Residue swaps in a nanobody against a bacterial DUF1841 family protein

The target is a DUF1841 family protein, possibly just one domain of it: MHYDPFEVPDPKSWLALDEQERLDLTRDYHRRARIRVPNGAEELHALFHTVVETQIALGDATPAQRTAKRLMDEGLDRHEAIHAIGSVLAEHIHDLMTKPHPSGNRNPAYFAALENLTAESWRQSG

The starting binder is a nanobody (VHH): QVQLVESGGGLVQPGGSLRLSCAASGISFSVKTMGWYRQAPGKQRELVARSNFLGRTNYADSVKGRFTISRDNDKSTVYLQMNSLKPEDTAVYYCNIEWFNFKSDDYYDSWGQGTQVTVSS

Structure prediction before any mutation:
Amino acid sequence: MHYDPFEVPDPKSWLALDEQERLDLTRDYHRRARIRVPNGAEELHALFHTVVETQIALGDATPAQRTAKRLMDEGLDRHEAIHAIGSVLAEHIHDLMTKPHPSGNRNPAYFAALENLTAESWRQSG
Amino acid sequence: QVQLVESGGGLVQPGGSLRLSCAASGISFSVKTMGWYRQAPGKQRELVARSNFLGRTNYADSVKGRFTISRDNDKSTVYLQMNSLKPEDTAVYYCNIEWFNFKSDDYYDSWGQGTQVTVSS
């Protein structure tokens, strides 16, 4: 099995893998196109692909699948859509890691950010 | 433009302590790995300690238990607390940051200018 962000992985096959297997597949994809990359950055990049693809494979359990479809309908290719979702996820994880928080679910803020993400906002960012 | 500013090096006696700091500017915040490398004369540059965006840390075996890396993600700053210093720790210490940019689909790294640490008996 190989991973290609331009193609939708079969959800059952993807979810049947363990977390390390998914990470290895996404790292294999990113390494095939590059001669040398910083290892720490490559690990994080592959991890974000893995998490986003898993959320998409879970269907309606998160907004990720419909967000990816909407972004593609708005003109992004699938790889760009994965990256746009990944950037929102990265901000969410940063907030979790830097803010003191009591026990509690912060996923609704992440889900709302996904619902507000557009191809236009992505193209105008950074 | 990414800039790394290191401070805290100097001359100390064996058994002493130093605290290095490295402030990054010009980087979008979030998915990065920051760390410290060192290079002694005639040797290759080697990893000392690194901390990634998720808080995972790695240390060279030679410094475990003596050095502690910490970071302030809000200030994009990484610190290296060096205790129980030995002459073998004498080197130029370099700050390093590696990151991935989701928009450009590309990888980056940057290095500080280096700060000299000298442990002299």

The site is mostly helical, taking in the target's Pro38 to Phe48 stretch, His83 to Met97, and the tail from Trp122 onward. Numbering runs sequentially along each chain rather than by an antibody scheme. Every structure and outcome here is computed, and nothing is measured. Each mutant is compared with the current lead, initially the starting nanobody.

1. p.Gly55Ser + p.Phe102Leu + p.Asp105Thr, spanning CDR2 and CDR3, scores far below the starting design. In the lead, Gly55 only grazes target Met97, while Phe102 sits against target Phe48, His83, Gly86 and Ser87. Binder Asp105 also touches His83 and hydrogen-bonds through its backbone to target Arg34. The mutant cannot be placed reliably. Losing the aromatic ring is a plausible cause, but the swaps cannot be separated here.

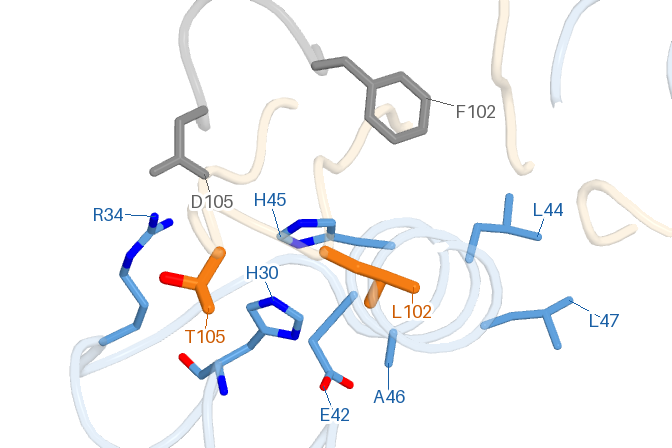
The p.Phe102Leu + p.Asp105Thr swaps overlaid on the earlier pose near target Arg34, Glu42 and His45, with old side chains gray, new ones orange and target residues blue. These views use one predicted model apiece and draw its polar contacts as dashes; the text goes by what most predictions agree on, which may be fewer bonds.

2. p.Gly55Asn, alone in CDR2, gives a predicted loss. No dependable pose emerges, and the glycine's marginal contact with target Met97 does not explain why. Glycine allows backbone shapes that other residues find harder, so the loop may rely on that freedom.

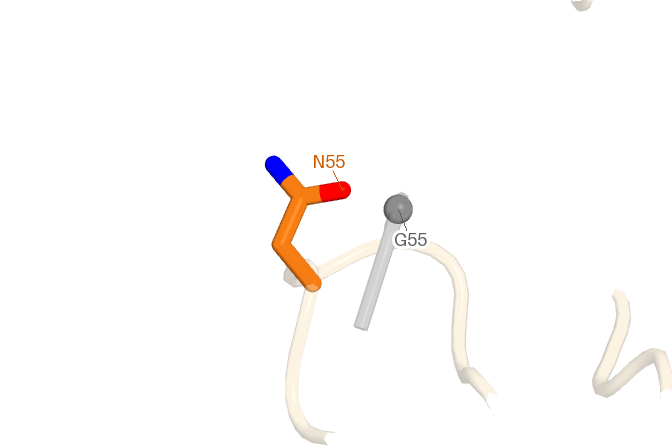
The p.Gly55Asn swap, with no target residue close enough to draw.

3. With p.Phe53Ile in CDR2, predicted affinity increases. Phenylalanine lies against target Leu44 and Phe48, whereas isoleucine keeps Phe48 and reaches Ile93. Elsewhere, binder Thr33 gains a hydrogen bond to the target's Gly40 backbone and binder Arg50 settles against Asn39 and Gly40, although binder Phe100 and Asp105 leave target His83. The smaller hydrophobic side chain may let the nanobody seat differently. This mutant becomes the current lead.

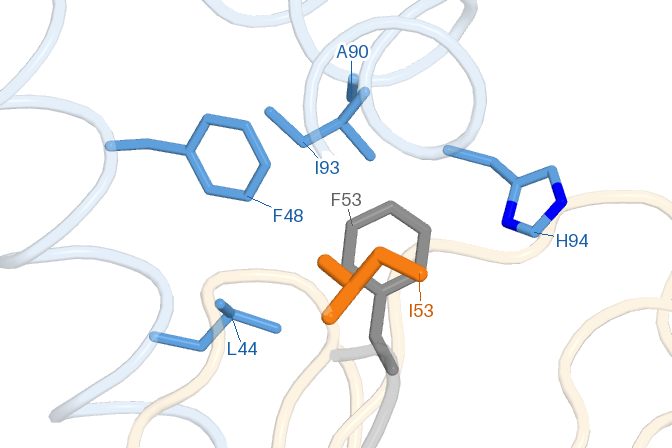
The p.Phe53Ile swap beside target Leu44, Phe48 and Ile93.

4. p.Phe102His in CDR3 makes the modelled interaction much weaker. The lead's phenyl ring rests among target Phe48, His83, Gly86 and Ser87, and the mutant has no trustworthy pose. Histidine is aromatic too, but smaller and more polar, which suggests that a ring alone does not satisfy this patch.

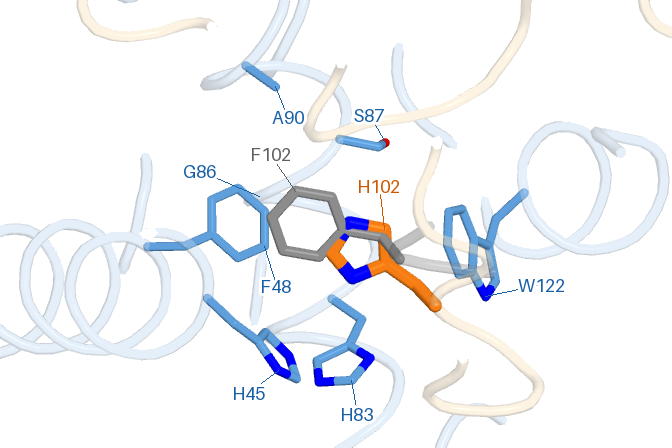
The p.Phe102His swap among target Phe48, His83, Gly86 and Ser87.

5. A large predicted loss follows p.Thr33Arg in CDR1. Threonine lies directly against target Gly40 and hydrogen-bonds to its backbone. With arginine the binding geometry is unresolved. A long, charged side chain probably has too little room where a short one approaches the main chain so closely.

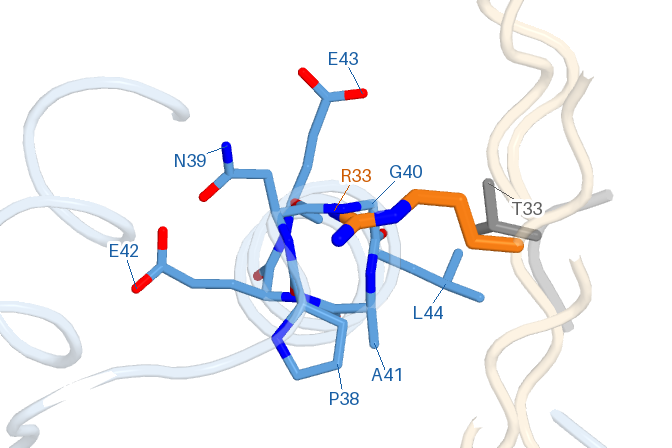
The p.Thr33Arg mutant overlaid on the earlier pose near target Asn39, Gly40 and Glu43.

6. p.Phe102Ser, back in CDR3, scores far below the current lead. No convincing complex is predicted. Serine could in principle keep the backbone hydrogen bond to target His83, but it cannot cover the surface between Phe48 and Ser87. Together with the histidine result, this points to a need for nonpolar bulk.

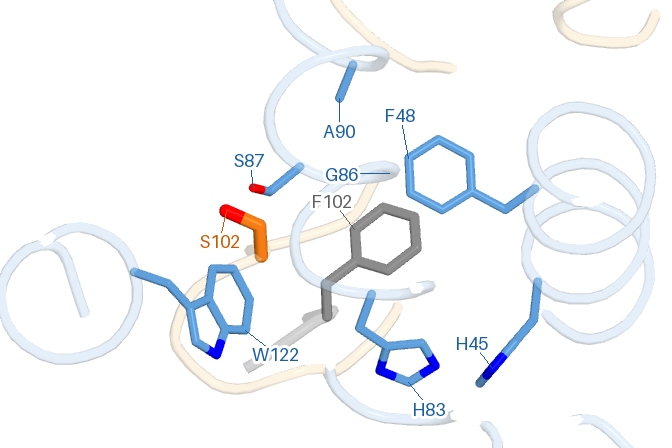
The p.Phe102Ser swap with target Phe48, His83, Ser87 and Trp122.

7. Predicted binding is weaker with p.Glu98Met in CDR3. Glutamate touches target Pro38 and Ala41 and hydrogen-bonds to the backbone of Gly40 and Ala41. Methionine covers the same spot without those bonds, while binder Phe100 shifts from target Leu44 and Phe48 toward His83. Exposed backbone NH groups near a helix start suit a carboxylate, which likely explains why packing alone falls short.

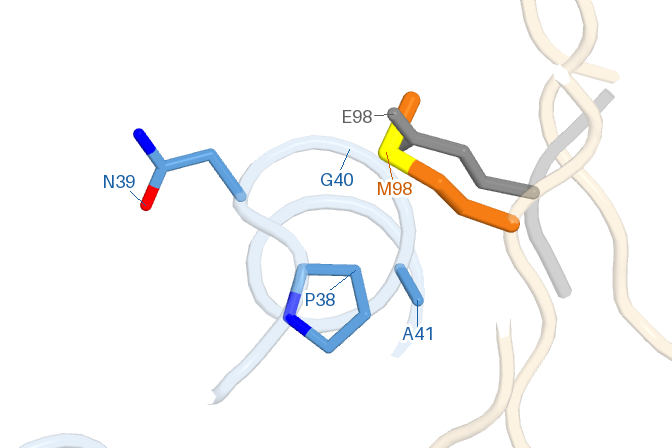
The p.Glu98Met swap next to target Pro38, Asn39, Gly40 and Ala41.

8. For p.Arg56Ile in CDR2, predicted affinity decreases. Arginine forms a salt bridge with target Glu43, hydrogen-bonds to Gln20 and lies along Leu23 and Leu47. Isoleucine makes no lasting contact, and binder Arg50 and Leu54 lose packing too. Arginine's reach and charge appear to outweigh its closeness to the positive target Arg27.

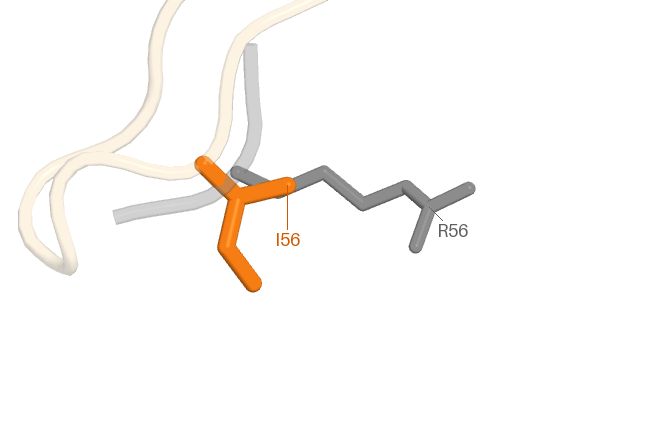
The p.Arg56Ile swap, with the old binder overlaid on the new pose and no target residue near enough to show.

9. The modelled interaction gets far weaker with p.Tyr108Val in CDR3. Tyrosine only skims target Pro38 and the mutant has no reliable placement, so the contacts leave this unexplained. The ring may support the shape of CDR3 itself.

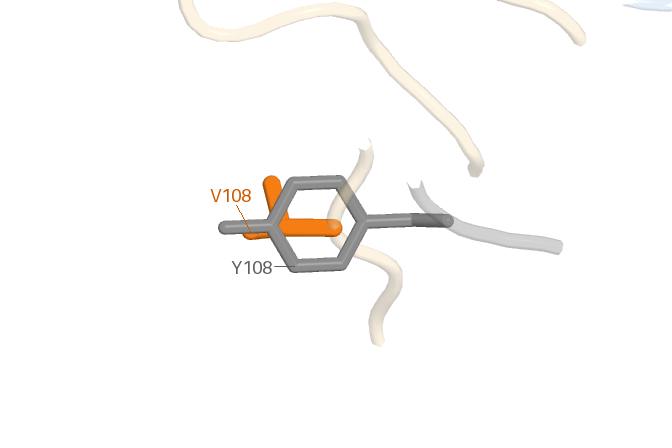
The p.Tyr108Val swap, with no target residue within drawing range.

10. p.Phe100Tyr in CDR3 scores below the current lead. Phenylalanine nestles against target Leu44, His45 and Phe48. Tyrosine hydrogen-bonds to His45 and His83 but keeps only the His45 packing, and binder Thr33 and Arg50 lose packing around target Gly40. Accommodating the hydroxyl seems to shift the interface at a cost that the new bonds do not repay.

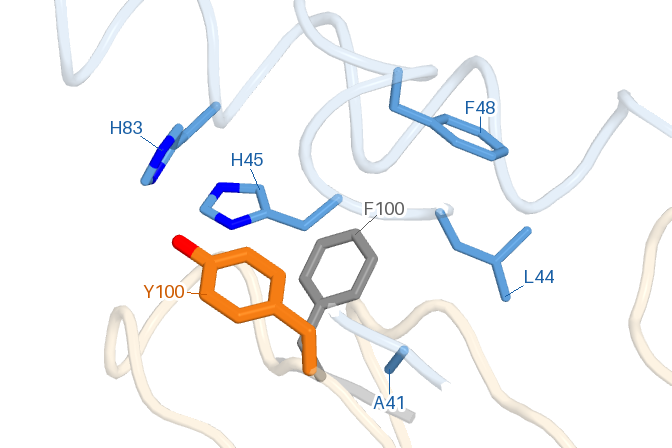
The p.Phe100Tyr swap among target Leu44, His45, Phe48 and His83.

11. The CDR2 swap p.Arg50Ile brings a predicted loss. Arginine lies across target Asn39 and Gly40, whereas isoleucine hardly reaches Gly40. The hydrogen bond from binder Arg56 to target Gln20 also disappears. A long, polar side chain probably suits this turn better than a short, branched one.

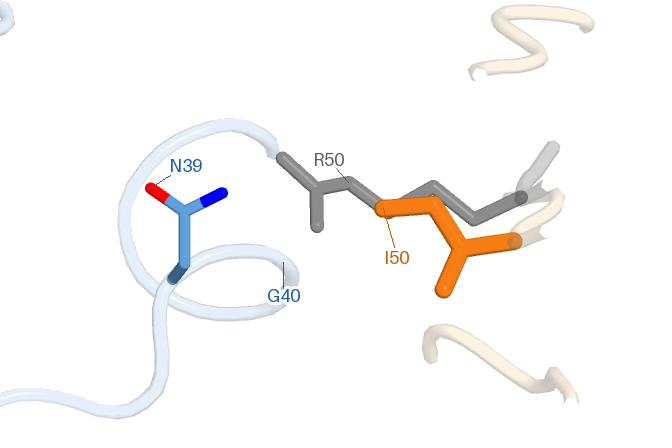
The p.Arg50Ile swap beside target Asn39 and Gly40.

12. With p.Tyr107Asn in CDR3, predicted binding is much weaker. Tyrosine spreads across target Arg34, Val37, Pro38, Ala41, Glu42 and His45, and hydrogen-bonds to that histidine. The mutant's pose is uncertain. Asparagine can form hydrogen bonds, but it presumably lacks the reach and flat surface to fill this space.

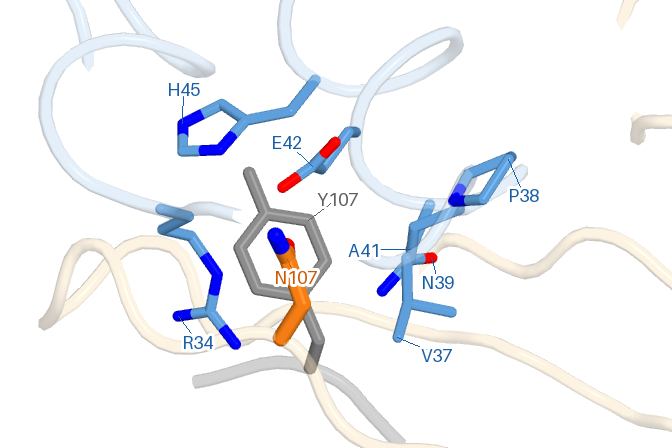
The p.Tyr107Asn swap near target Val37, Pro38, Glu42 and His45.

13. Predicted affinity decreases sharply with p.Phe100Ile in CDR3. The ring that meets target Leu44, His45 and Phe48 is gone, and no clear binding mode remains. Since tyrosine costs less than isoleucine here, aromatic shape seems to matter beyond simple hydrophobicity.

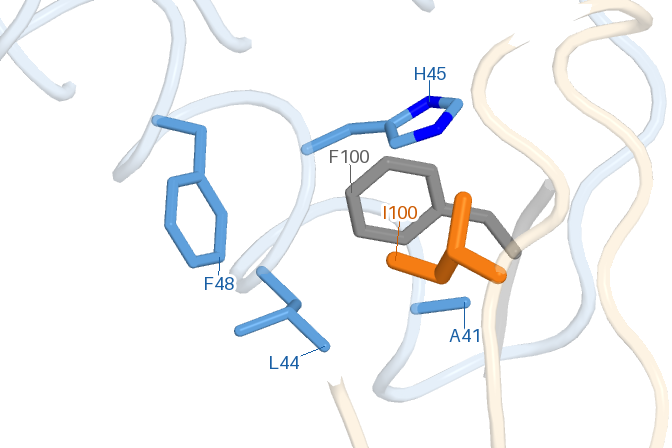
The p.Phe100Ile swap with target Ala41, Leu44, His45 and Phe48.

14. p.Ser30Asp + p.Lys32Tyr + p.Phe102Trp, spanning CDR1 and CDR3, gives a predicted gain. Where Ser30 only brushes target Ala90, Asp30 meets Ala90, Glu91 and His94 and bonds through its backbone to His94, despite the like charge of Glu91. Binder position 32 stays at the fringe of target Leu44. Trp102 keeps the phenylalanine's contacts and extends to target Ala90 and Trp122. Binder Ile53 and Asn73 also pick up target Met97, while binder Phe100 leaves target Phe48. A larger ring fits the earlier trend at 102, but no single swap can take the credit. All three carry forward into the current lead.

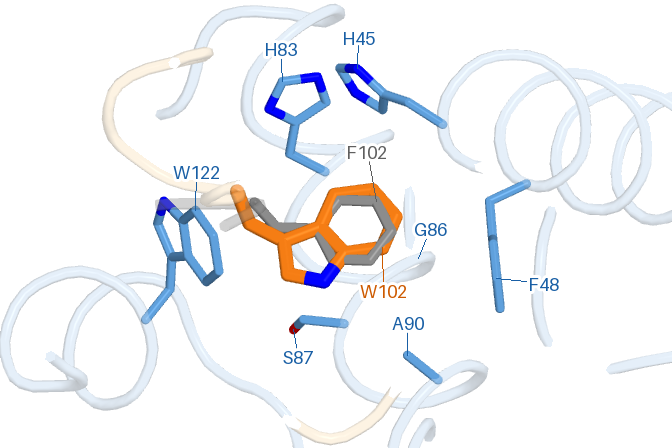
The p.Phe102Trp swap among target Phe48, His83, Ala90 and Trp122.

15. p.Glu98Leu + p.Asn101Asp + p.Trp102Glu, all in CDR3, scores far below the current lead. The mutant yields no credible pose. Leucine cannot reproduce glutamate's bonds to the target's Gly40 and Ala41 backbone, and Glu102 puts a charge where the indole covers target Phe48 and its neighbours. Binder Asn101 has only a faint contact with target Gly126 to lose. Earlier mutants make 98 and 102 the likely causes, though their shares are unknown.

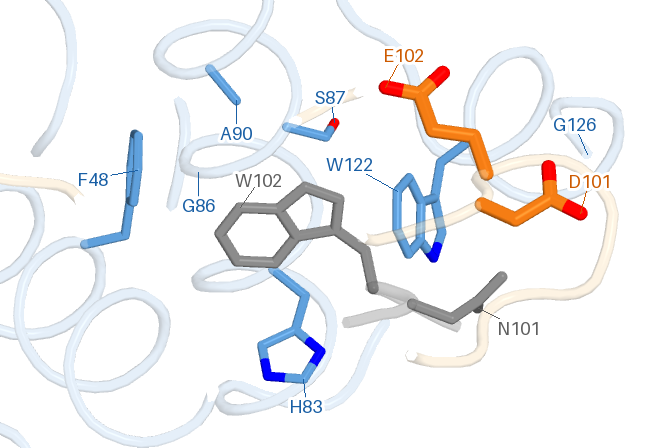
The p.Asn101Asp + p.Trp102Glu swaps overlaid on the earlier pose near target Phe48, His83, Trp122 and Gly126.

The best design overall is mutant 14, carrying p.Ser30Asp + p.Lys32Tyr + p.Phe53Ile + p.Phe102Trp. It scores far above the start, and its interface is predicted with moderate confidence.

Its sequence is: QVQLVESGGGLVQPGGSLRLSCAASGISFDVYTMGWYRQAPGKQRELVARSNILGRTNYADSVKGRFTISRDNDKSTVYLQMNSLKPEDTAVYYCNIEWFNWKSDDYYDSWGQGTQVTVSS

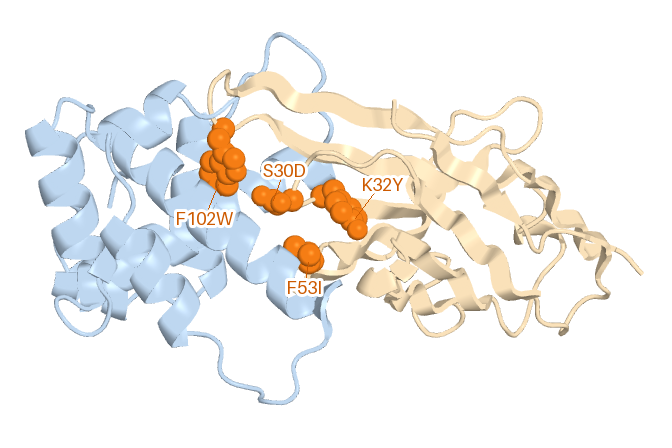
The whole final complex, with the target pale blue, the binder pale orange and side chains that differ from the start as orange spheres.

Against this target, the predictions favor an aromatic core in CDR3. That means a large, mostly nonpolar ring at 102 between target Phe48 and the His83 to Ala90 helix, phenylalanine at 100 against target Leu44 and His45, and tyrosine at 107 across target Val37 to His45. In CDR2, isoleucine is preferred to phenylalanine at 53, beside target Ile93 and Met97.

Around that core, they favor polar side chains of the right length: binder Glu98 and Thr33 for the target backbone at Gly40, and binder Arg50 and Arg56, which both pair with target Glu43 in the final model. Binder Asp30, Tyr32 and Trp102 are supported only as a set. The changes to avoid are small or polar residues at 102, a hydroxyl or an aliphatic side chain at 100, a short side chain at 107, a long one at 33, and hydrophobic replacements at 50, 56 or 98. Binder Gly55 and Tyr108 also look worth keeping, even though they scarcely meet the target.